Designing an antibody Fv against a NUDIX hydrolase

The target was a NUDIX hydrolase from unclassified Candidatus Saccharibacteria: MPFTKLSPEDIRRHKGTSFTGVTTVFWCYDDSCRLFLAKRSKNARDEHGRWDPGAGGLKHGQTLEDNVRRELEEEYGVEPLRLEFIGYRDVFRELDDGTPTHWLAMDFAAKIDPLKLRINESDIFDDFGWFSLDKLPSPLHSQIDPFLRLHGDKLKTIMLNV

The starting Fv had a heavy chain (HC) and a light chain (LC), each numbered sequentially: VH: EVHLVESGGALVKPGGSLKLSCAASGFTFSKSDMSWVRQTPDKRLEWVATIYAKKGSTYYPDSVKGQFTISRDNAKNTLYLQMSSLKSEDTAMYYCSIIALYFPAYWGQGTSVTVSS VL: DVLMTQTPLSLPVSLGDQASISCKSSQSLKQYGPLVTEEWYLQKPGQSPKLLVYKGPPRLSGVPDRFSGSGSGTDFTLKISRVEAEDLGTYYCFQGNKYLHAFGGGTKLEIK

This is the structural model for those sequences.
């Protein structure tokens, strides 16, 4: 029986719907214990007007750490000074047509040098900034409060261990 | 550690040309956005050129557009500024810098250019 | 191009004083897109300029708490709550986006 190889487009269409997707999320922090967040514009895929960390889907053949390093380079043009796994989250949502989705979010803390940071996809953001955990901007991405409940203490511990 | 060393500054007569170099180390030069900034004798800082790594796009203020050309050689980790038709107002200390979030984040020590008869 | 007007040109102080430096741009760079930065630099004699304040907090590593930046758009201010000898030098404001970068004319902070 011949094999039919799925196109990248077919795979992208099915991730999170026909099979569980995996994404890496990178919480970038500096040596002042602040997070880098960016405000999503109307050109972003979803969650418009909300403040968000960086994330990207896991590519086939990459480890979680390789995927985070690639996404950091692509989105912010930086190599992390320190990269540490925080934990995972099950994210259950729906598309607009009611189709259920399931993603595993793999959360990483990434220490970066703010003087090397760039924004390579500037059209999908309306603002950016550095925020302490006590003074996060509003409104936040819908998944940030669930993350903070689950992993907020660990993130804080990592950020304080300069 | 980021290290930027400018060179090629000289005394040049009006109408002359000069090419400045900036040797870079301690970071991934090929992926870094770079600029030149000059400081005139009255201590004003003036941006003169930017080159972005991803597409190689370049930008200049109107005051030097068509007169200066920024370029890079990623194999040699070197940034360049080609200056032509030099005038007395081009007399300055020329700094090479790394751009982060659209601002000069790291600066070299500068190389001095003097344009006089 | 954008004109950045920085005041005062010279600011004589006694050690321990508050100091305030103002910067005004002729136009907001946000008209070319929302991503604009505003920064402050300090240059000491014989040195290249060094970044002090980066889009408000956070401060760079090694920059004291007594420095704070505020404002946005066309008007922004640097404040020093208690001037120390190491703060003396020339301060420059900066505004930039992808296309344009502009510096203020400088403010020399010196002992009166």
């Amino acid at each position: 029986m011949p094999f039919t190889k799925l196109s990248p487009e077919d795979i992208r269409r099915h991730k999170g719907t026909s099979f569980t997707g995996v994404t890496t999320v990178f919480w970038c922090y500096d040596d002042s214990c602040r997070l880098f967040l960016a405000k999503r514009s109307k050109n972003a895929r979803d969650e418009h007007g909300r403040w968000d960390p960086g994330a990207g889907g896991l590519k086939h053949g990459q480890t979680l750490e390789d995927n985070v390093r690639r996404e950091l380079e692509e989105e912010y043009g930086v190599e992390p000074l320190r990269l540490e796994f925080i934990g995972y989250r099950d994210v259950f949502r729906e598309l607009d047509d009611g189709t259920p989705t399931h993603w595993l979010a793999m959360d990483f803390a990434a220490k970066i040098d703010p003087l090397k940071l760039r924004i390579n996809e500037s059209d999908i953001f309306d603002d950016f900034g550095w925020f302490s955990l006590d003074k996060l901007p509003s409104p936040l991405h819908s998944q940030i409060d669930p993350f903070l409940r689950l992993h907020g203490d660990k993130l804080k511990t990592i950020m304080l261990n300069v | 550690e980021v290290h930027l060393v400018e060179s090629g500054g000289a005394l040049v007569k009006p109408g002359g040309s000069l090419k400045l170099s900036c040797a870079a180390s301690g970071f991934t030069f090929s992926k870094s956005d770079m600029s030149w900034v000059r400081q005139t004798p009255d201590k004003r800082l003036e941006w003169v050129a930017t080159i972005y790594a991803k597409k190689g796009s370049t930008y200049y203020p109107d005051s030097v557009k068509g007169q200066f050309t920024i370029s890079r050689d990623n194999a040699k980790n070197t940034l360049y500024l080609q200056m032509s038709s030099l005038k007395s107002e081009d007399t300055a200390m020329y700094y090479c810098s790394i751009i982060a979030l659209y601002f000069p984040a790291y600066w070299g020590q500068g190389t001095s250019v003097t344009v006089s008869s | 191009d954008v004109l950045m007007t920085q005041t005062p040109l010279s600011l004589p102080v006694s050690l321990g004083d508050q100091a305030s430096i103002s910067c005004k741009s002729s136009q907001s760079l946000k008209q070319y897109g929302p991503l604009v930065t505003e920064e402050w630099y300090l240059q000491k004699p014989g040195q290249s300029p060094k970044l002090l304040v980066y889009k408000g907090p956070p401060r760079l590593s090694g920059v004291p708490d007594r420095f704070s930046g505020s404002g946005s758009g066309t008007d922004f201010t640097l404040k020093i709550s208690r001037v120390e000898a190491e703060d003396l030098g020339t301060y420059y404001c900066f505004q930039g986006n992808k296309y344009l970068h502009a510096f203020g004319g400088g403010t020399k902070l010196e002992i009166k």

Every structure and outcome here was predicted by computer, and none was tested experimentally.

We began with isoleucine in place of HC Tyr102, which grazed the target's Ile119 and Ser122, and proline in place of LC Arg59, which lay near the target's similarly charged Arg34. After these substitutions, the binder was predicted to bind far more loosely. No reliable pose emerged to explain why, and the starting design remained our template, the best design so far.

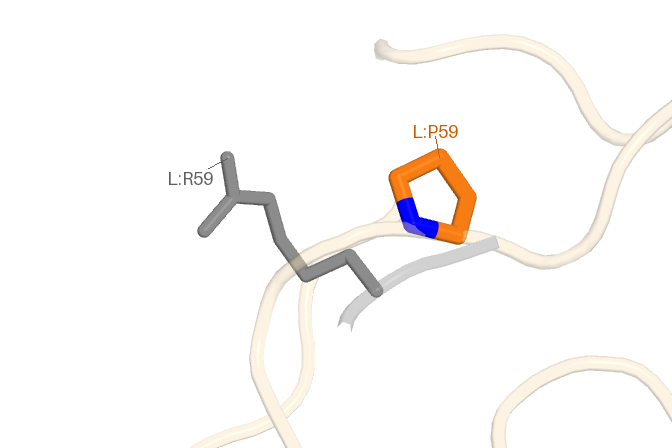
Proline in place of LC Arg59, with no target residue near enough to draw; close-ups show old side chains gray, new ones orange and target residues blue. The close-ups each come from a single predicted structure, whose polar contacts are dashed; the text goes by what most predictions agree on, which may be fewer bonds.

The next candidate had aspartate in place of LC Leu35, which lay against the target's Ile119, Ser122 and Asp126 through Phe128, and phenylalanine in place of LC Tyr54, a framework residue touching the target's Pro114 and Trp130. With these, the modelled binder held the target far less firmly. It could not be placed with confidence. An acid beside two target aspartates might be repelled, although either substitution could have been responsible.

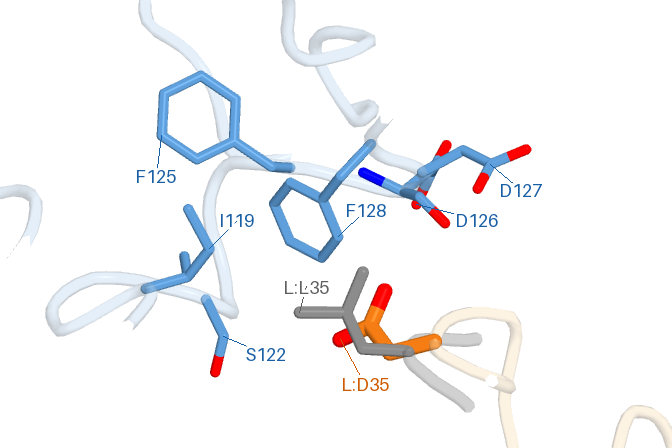
Aspartate in place of LC Leu35, by target Ile119, Ser122 and Phe125 through Phe128.

Then came asparagine in place of HC Tyr52, a CDR-H2 residue without lasting target contact. Introduced into the binder, it gave an improved predicted affinity, and this candidate became the template. The asparagine made no lasting contact either, so the contacts did not explain the gain.

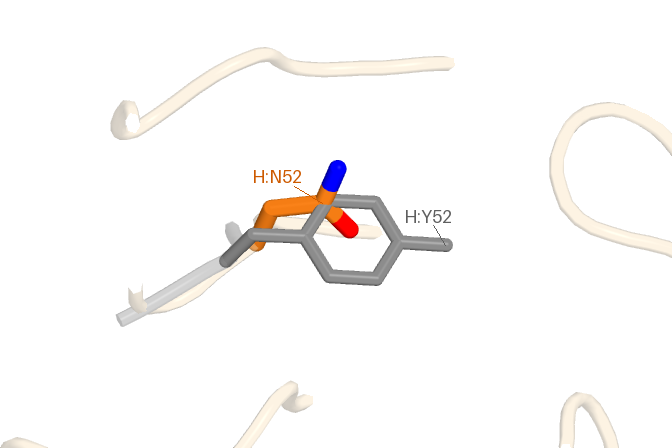
Asparagine in place of HC Tyr52, with no target residue near enough to draw.

In CDR-H3, we tried leucine in place of HC Ala100 and phenylalanine in place of HC Tyr106. Both old residues touched the target's Leu115, and the tyrosine hydrogen-bonded to its Asp113. With the pair applied, predicted binding was greatly reduced. There was no dependable pose; added bulk, the missing hydroxyl or both may have mattered.

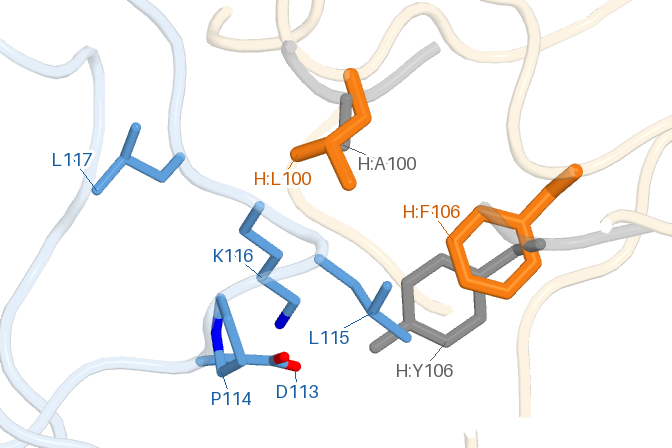
Leucine in place of HC Ala100 and phenylalanine in place of HC Tyr106, by target Asp113 through Leu117.

Another candidate carried only glutamine in place of HC Ala100, the small neighbor of the target's Leu115. After this substitution, the binder was expected to bind much more loosely. Glutamine reached the target's Leu115 and Lys116, but hydrogen bonds were lost from HC Leu101 to the target's Leu117 and from HC Tyr106 to its Asp113. A larger side chain probably displaced the loop, which would also fit the leucine result.

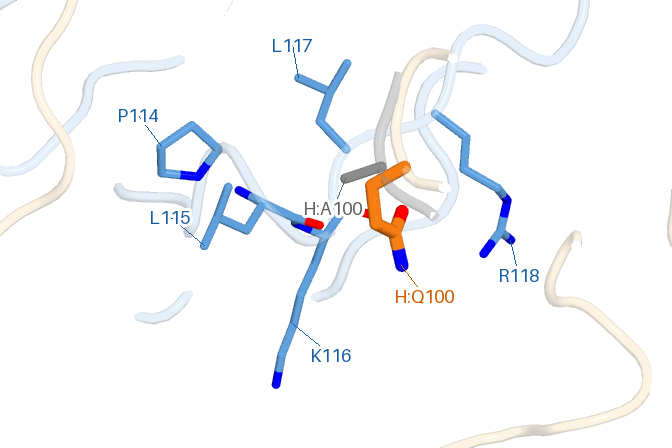
Glutamine in place of HC Ala100, by target Pro114 through Arg118.

Next were leucine in place of HC Ala53, which brushed the target's Arg118, and lysine in place of HC Leu101, which shared a backbone hydrogen bond with the target's Leu117 and touched that residue, Arg118, Ile119 and Phe128. With both, the modelled binder held the target much less firmly. Its position was uncertain. A charge may have suited that largely hydrophobic patch poorly, but the lysine was not tested alone.

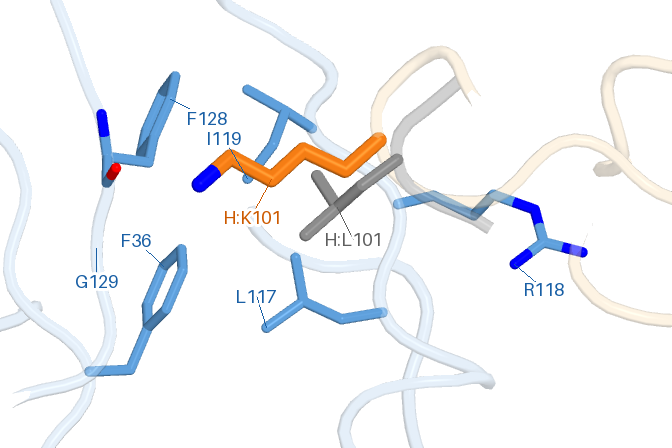
Lysine in place of HC Leu101, by target Phe36, Leu117, Arg118, Ile119 and Phe128.

We then tried alanine in place of HC Lys31, which formed a salt bridge with the target's Glu73 and a backbone hydrogen bond to its Arg118, and glutamine in place of HC Tyr102, which skimmed the target's Ser122. Introduced together, they gave a severely compromised predicted affinity. No trustworthy pose resulted. Alanine could not keep the salt bridge, though losing the tyrosine may also have counted.

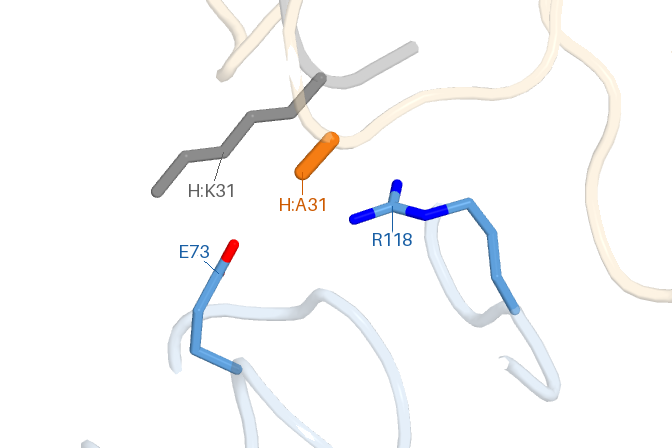
Alanine in place of HC Lys31, by target Glu73 and Arg118.

The following candidate had asparagine in place of LC Tyr54, which in this template hydrogen-bonded to the target's Asp30 and Arg34 and covered its Pro114 and Trp130. With this applied, predicted binding was reduced. Asparagine scarcely reached the target's Trp130, and LC Arg59 lost a backbone hydrogen bond to its Arg34. A short polar side chain probably left this nonpolar surface uncovered.

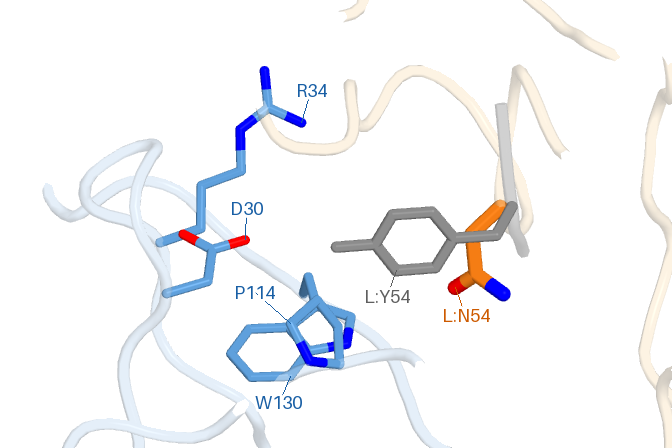
Asparagine in place of LC Tyr54, by target Asp30, Arg34, Pro114 and Trp130.

Then we paired alanine in place of HC Leu101, on the target's Leu117 through Ile119 and Phe128, with asparagine in place of LC Pro58, which rested on the target's Arg34 and Trp130. After these substitutions, the binder was predicted to bind tighter, and it became the template. Alanine kept the backbone hydrogen bond and still touched the target's Ile119 and Phe128, while asparagine only grazed the proline's partners. HC Asp33 now leaned on the target's Arg118, and HC Tyr102 on its Ile119. The smaller alanine may have let its neighbors settle closer, but the credit could not be divided.

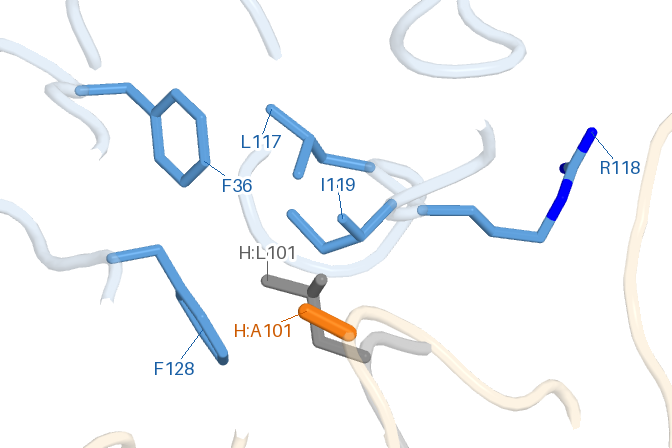
Alanine in place of HC Leu101, by target Phe36, Leu117, Arg118, Ile119 and Phe128.

Next came arginine in place of both HC Tyr106, the partner of the target's Asp113 and Leu115, and LC Tyr54, the partner of its Asp30, Arg34, Pro114 and Trp130. With these, the modelled binder held the target far less firmly. The arginines formed salt bridges with the target's Asp113 and Asp30, respectively, but HC Ala101 lost touch with its Ile119, and LC Lys55 lost a hydrogen bond to its Phe128 backbone. Perhaps the bridges did not repay the cost of placing charges against nonpolar surfaces.

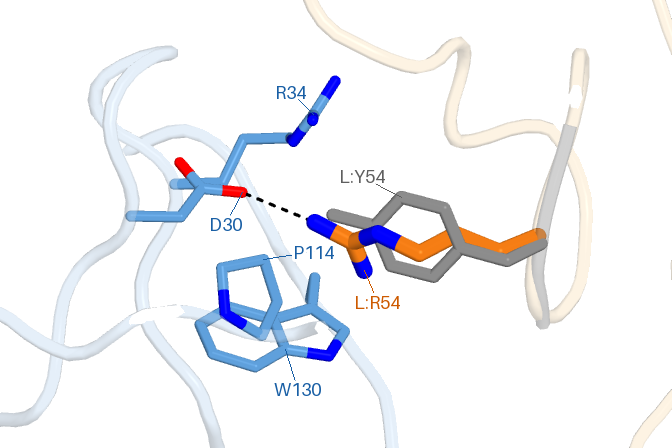
Arginine in place of LC Tyr54, by target Asp30, Arg34, Pro114 and Trp130.

We also tried leucine in place of LC Lys55, which formed a salt bridge with the target's Asp127, lay against its Phe128 and hydrogen-bonded to that residue's backbone. Introduced into the binder, leucine gave a badly compromised predicted affinity. It still touched the target's Phe128 but made neither polar interaction, suggesting that the charged tip mattered.

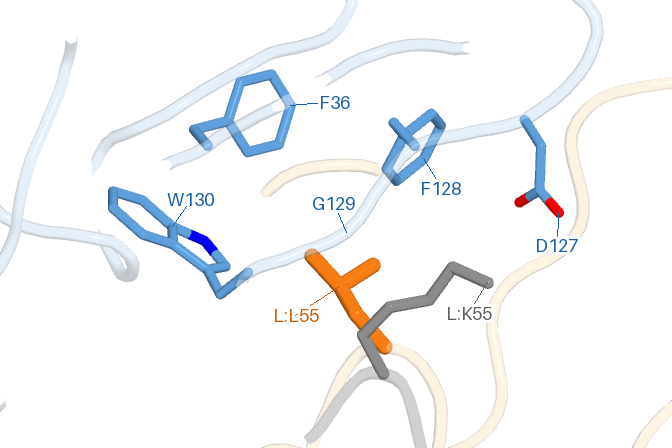
Leucine in place of LC Lys55, by target Phe36 and Asp127 through Trp130.

Another candidate had tyrosine in place of LC Leu35, now nestled against the target's Ser122 and Phe125 through Phe128. With this applied, predicted binding to the target was reduced. Tyrosine touched the target's Ile119, Asp127 and Phe128. LC Lys98 gained a salt bridge to the target's Glu121, but HC Asp33 lost its bridge to the target's Arg118. The bulky ring probably shifted the binder.

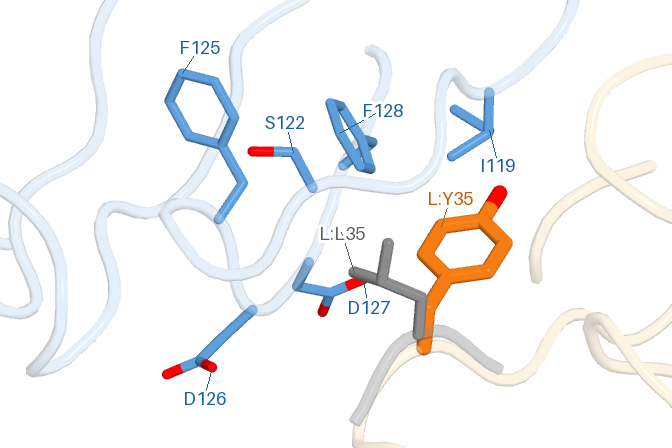
Tyrosine in place of LC Leu35, by target Ile119, Ser122 and Phe125 through Phe128.

We next combined leucine in place of HC Asp33, which paired with the target's Arg118, and tyrosine in place of LC Leu60, which touched the target's Leu115. After these substitutions, the binder was expected to bind more loosely. The leucine met the target's Asn120 instead. The tyrosine kept its predecessor's contact and hydrogen-bonded to the target's Asp113, while HC Tyr106 lost that bond. New contacts around the target's Asn120 and Glu121 suggested a shifted pose, with the missing salt bridge one possible cause.

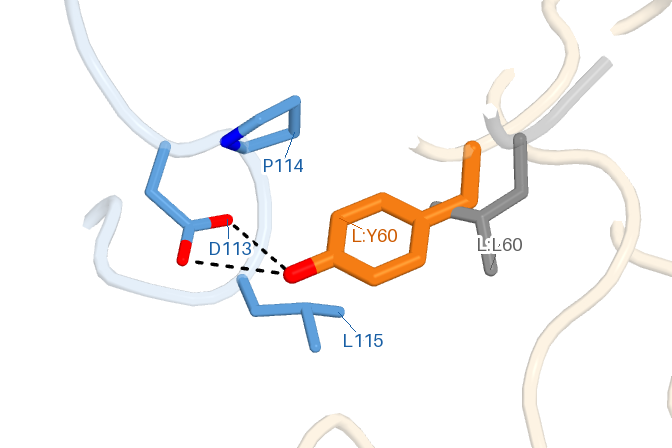
Tyrosine in place of LC Leu60, by target Asp113, Pro114 and Leu115.

Then came phenylalanine in place of HC Ile98, which just reached the target's Leu115, and threonine in place of HC Phe103, which pressed against it. With both, the modelled binder held the target less firmly. The new phenylalanine touched the target's Lys116, while threonine made no lasting contact. Thinner hydrophobic cover over the target's Leu115 was a plausible reason, though neither substitution was isolated.

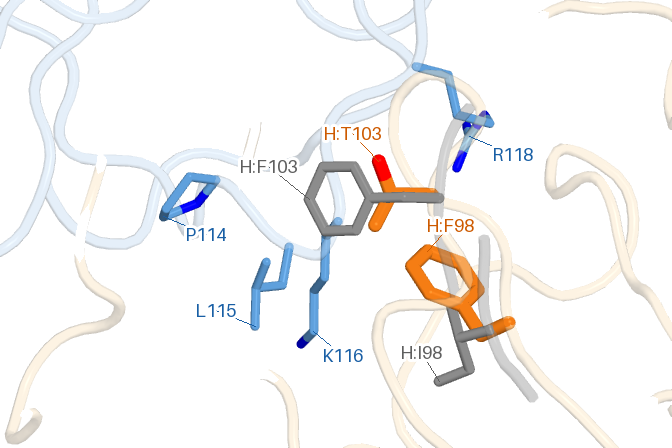
Phenylalanine in place of HC Ile98 and threonine in place of HC Phe103, by target Pro114, Leu115, Lys116 and Arg118.

The next candidate carried phenylalanine in place of LC Tyr32, which had no lasting target contact, and methionine in place of LC Tyr54, which touched the target's Pro114 and Trp130 and hydrogen-bonded to its Asp30 and Arg34. Introduced together, they gave an improved predicted affinity and a new template. Phenylalanine also stayed clear of the target. Methionine kept the nonpolar contacts without the hydrogen bonds, and LC Lys55 lost its bond to the target's Phe128 backbone. Those bonds therefore seemed dispensable. Flexible nonpolar cover may have suited this site, although the phenylalanine could have contributed.

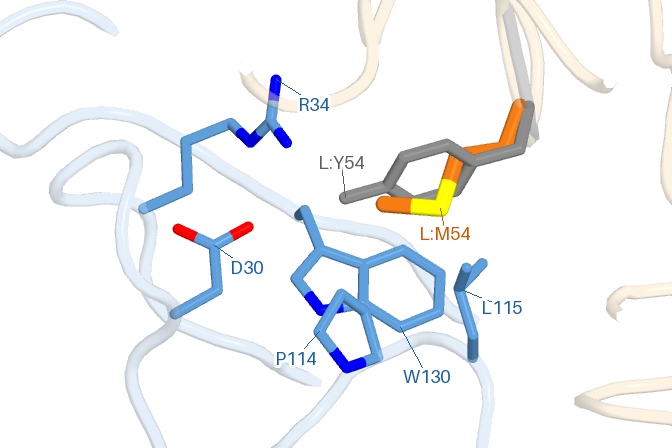
Methionine in place of LC Tyr54, by target Asp30, Arg34, Pro114, Leu115 and Trp130.

We then tried glutamate in place of HC Ser32, which lightly touched the target's Arg118. With this applied, predicted binding was greatly reduced, and the template stood. Glutamate did form a salt bridge with that arginine, so the contacts did not explain the loss. It may have competed with the adjacent HC Asp33.

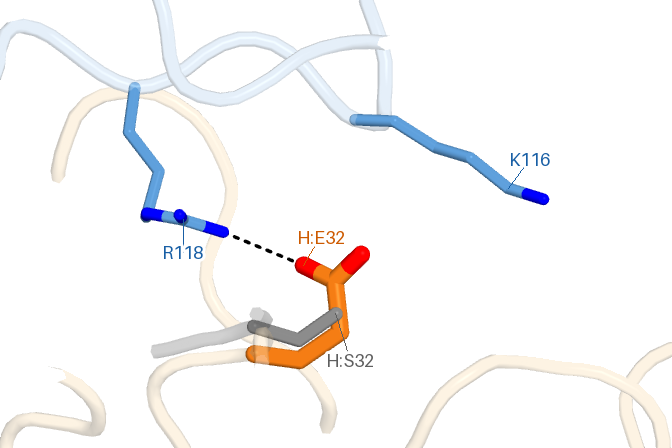
Glutamate in place of HC Ser32, by target Lys116 and Arg118.

The best design overall carried HC Asn52 and Ala101 with LC Phe32, Met54 and Asn58. It had a confidently modelled interface and was predicted to bind far better than the start.

Its sequence was: VH: EVHLVESGGALVKPGGSLKLSCAASGFTFSKSDMSWVRQTPDKRLEWVATINAKKGSTYYPDSVKGQFTISRDNAKNTLYLQMSSLKSEDTAMYYCSIIAAYFPAYWGQGTSVTVSS VL: DVLMTQTPLSLPVSLGDQASISCKSSQSLKQFGPLVTEEWYLQKPGQSPKLLVMKGPNRLSGVPDRFSGSGSGTDFTLKISRVEAEDLGTYYCFQGNKYLHAFGGGTKLEIK

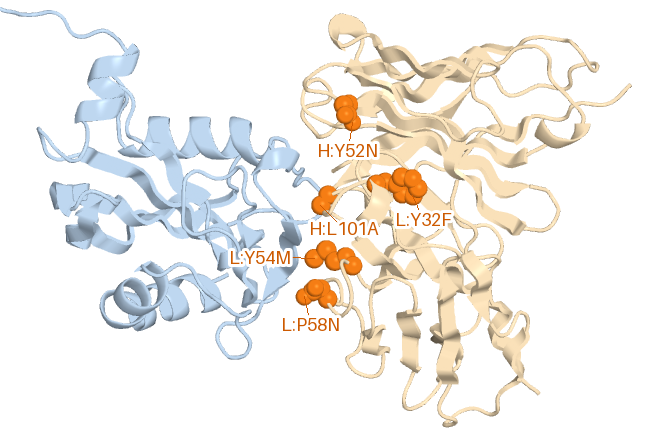
The final complex, target pale blue and binder pale orange, with side chains differing from the start as orange spheres.

So what did this target want? The predictions favored hydrophobic cover for its Leu115, supplied by HC Ala100, Phe103, Ala105 and Tyr106 and LC Leu60, with HC Tyr106 also hydrogen-bonding to the target's Asp113. They favored alanine at HC 100 and accepted it at HC 101, whose backbone bonded to the target's Leu117. Leucine suited LC 35, against the target's Phe125 through Phe128, and a long nonpolar side chain suited LC 54, against its Pro114 and Trp130.

The favored designs also kept salt bridges from HC Lys31 to the target's Glu73, HC Asp33 to its Arg118 and LC Lys55 to its Asp127, the last being the only one tested alone. The predictions argued against bulk at HC 100 or LC 35, a short polar residue at LC 54, and extra charges added merely because an opposite charge lay nearby.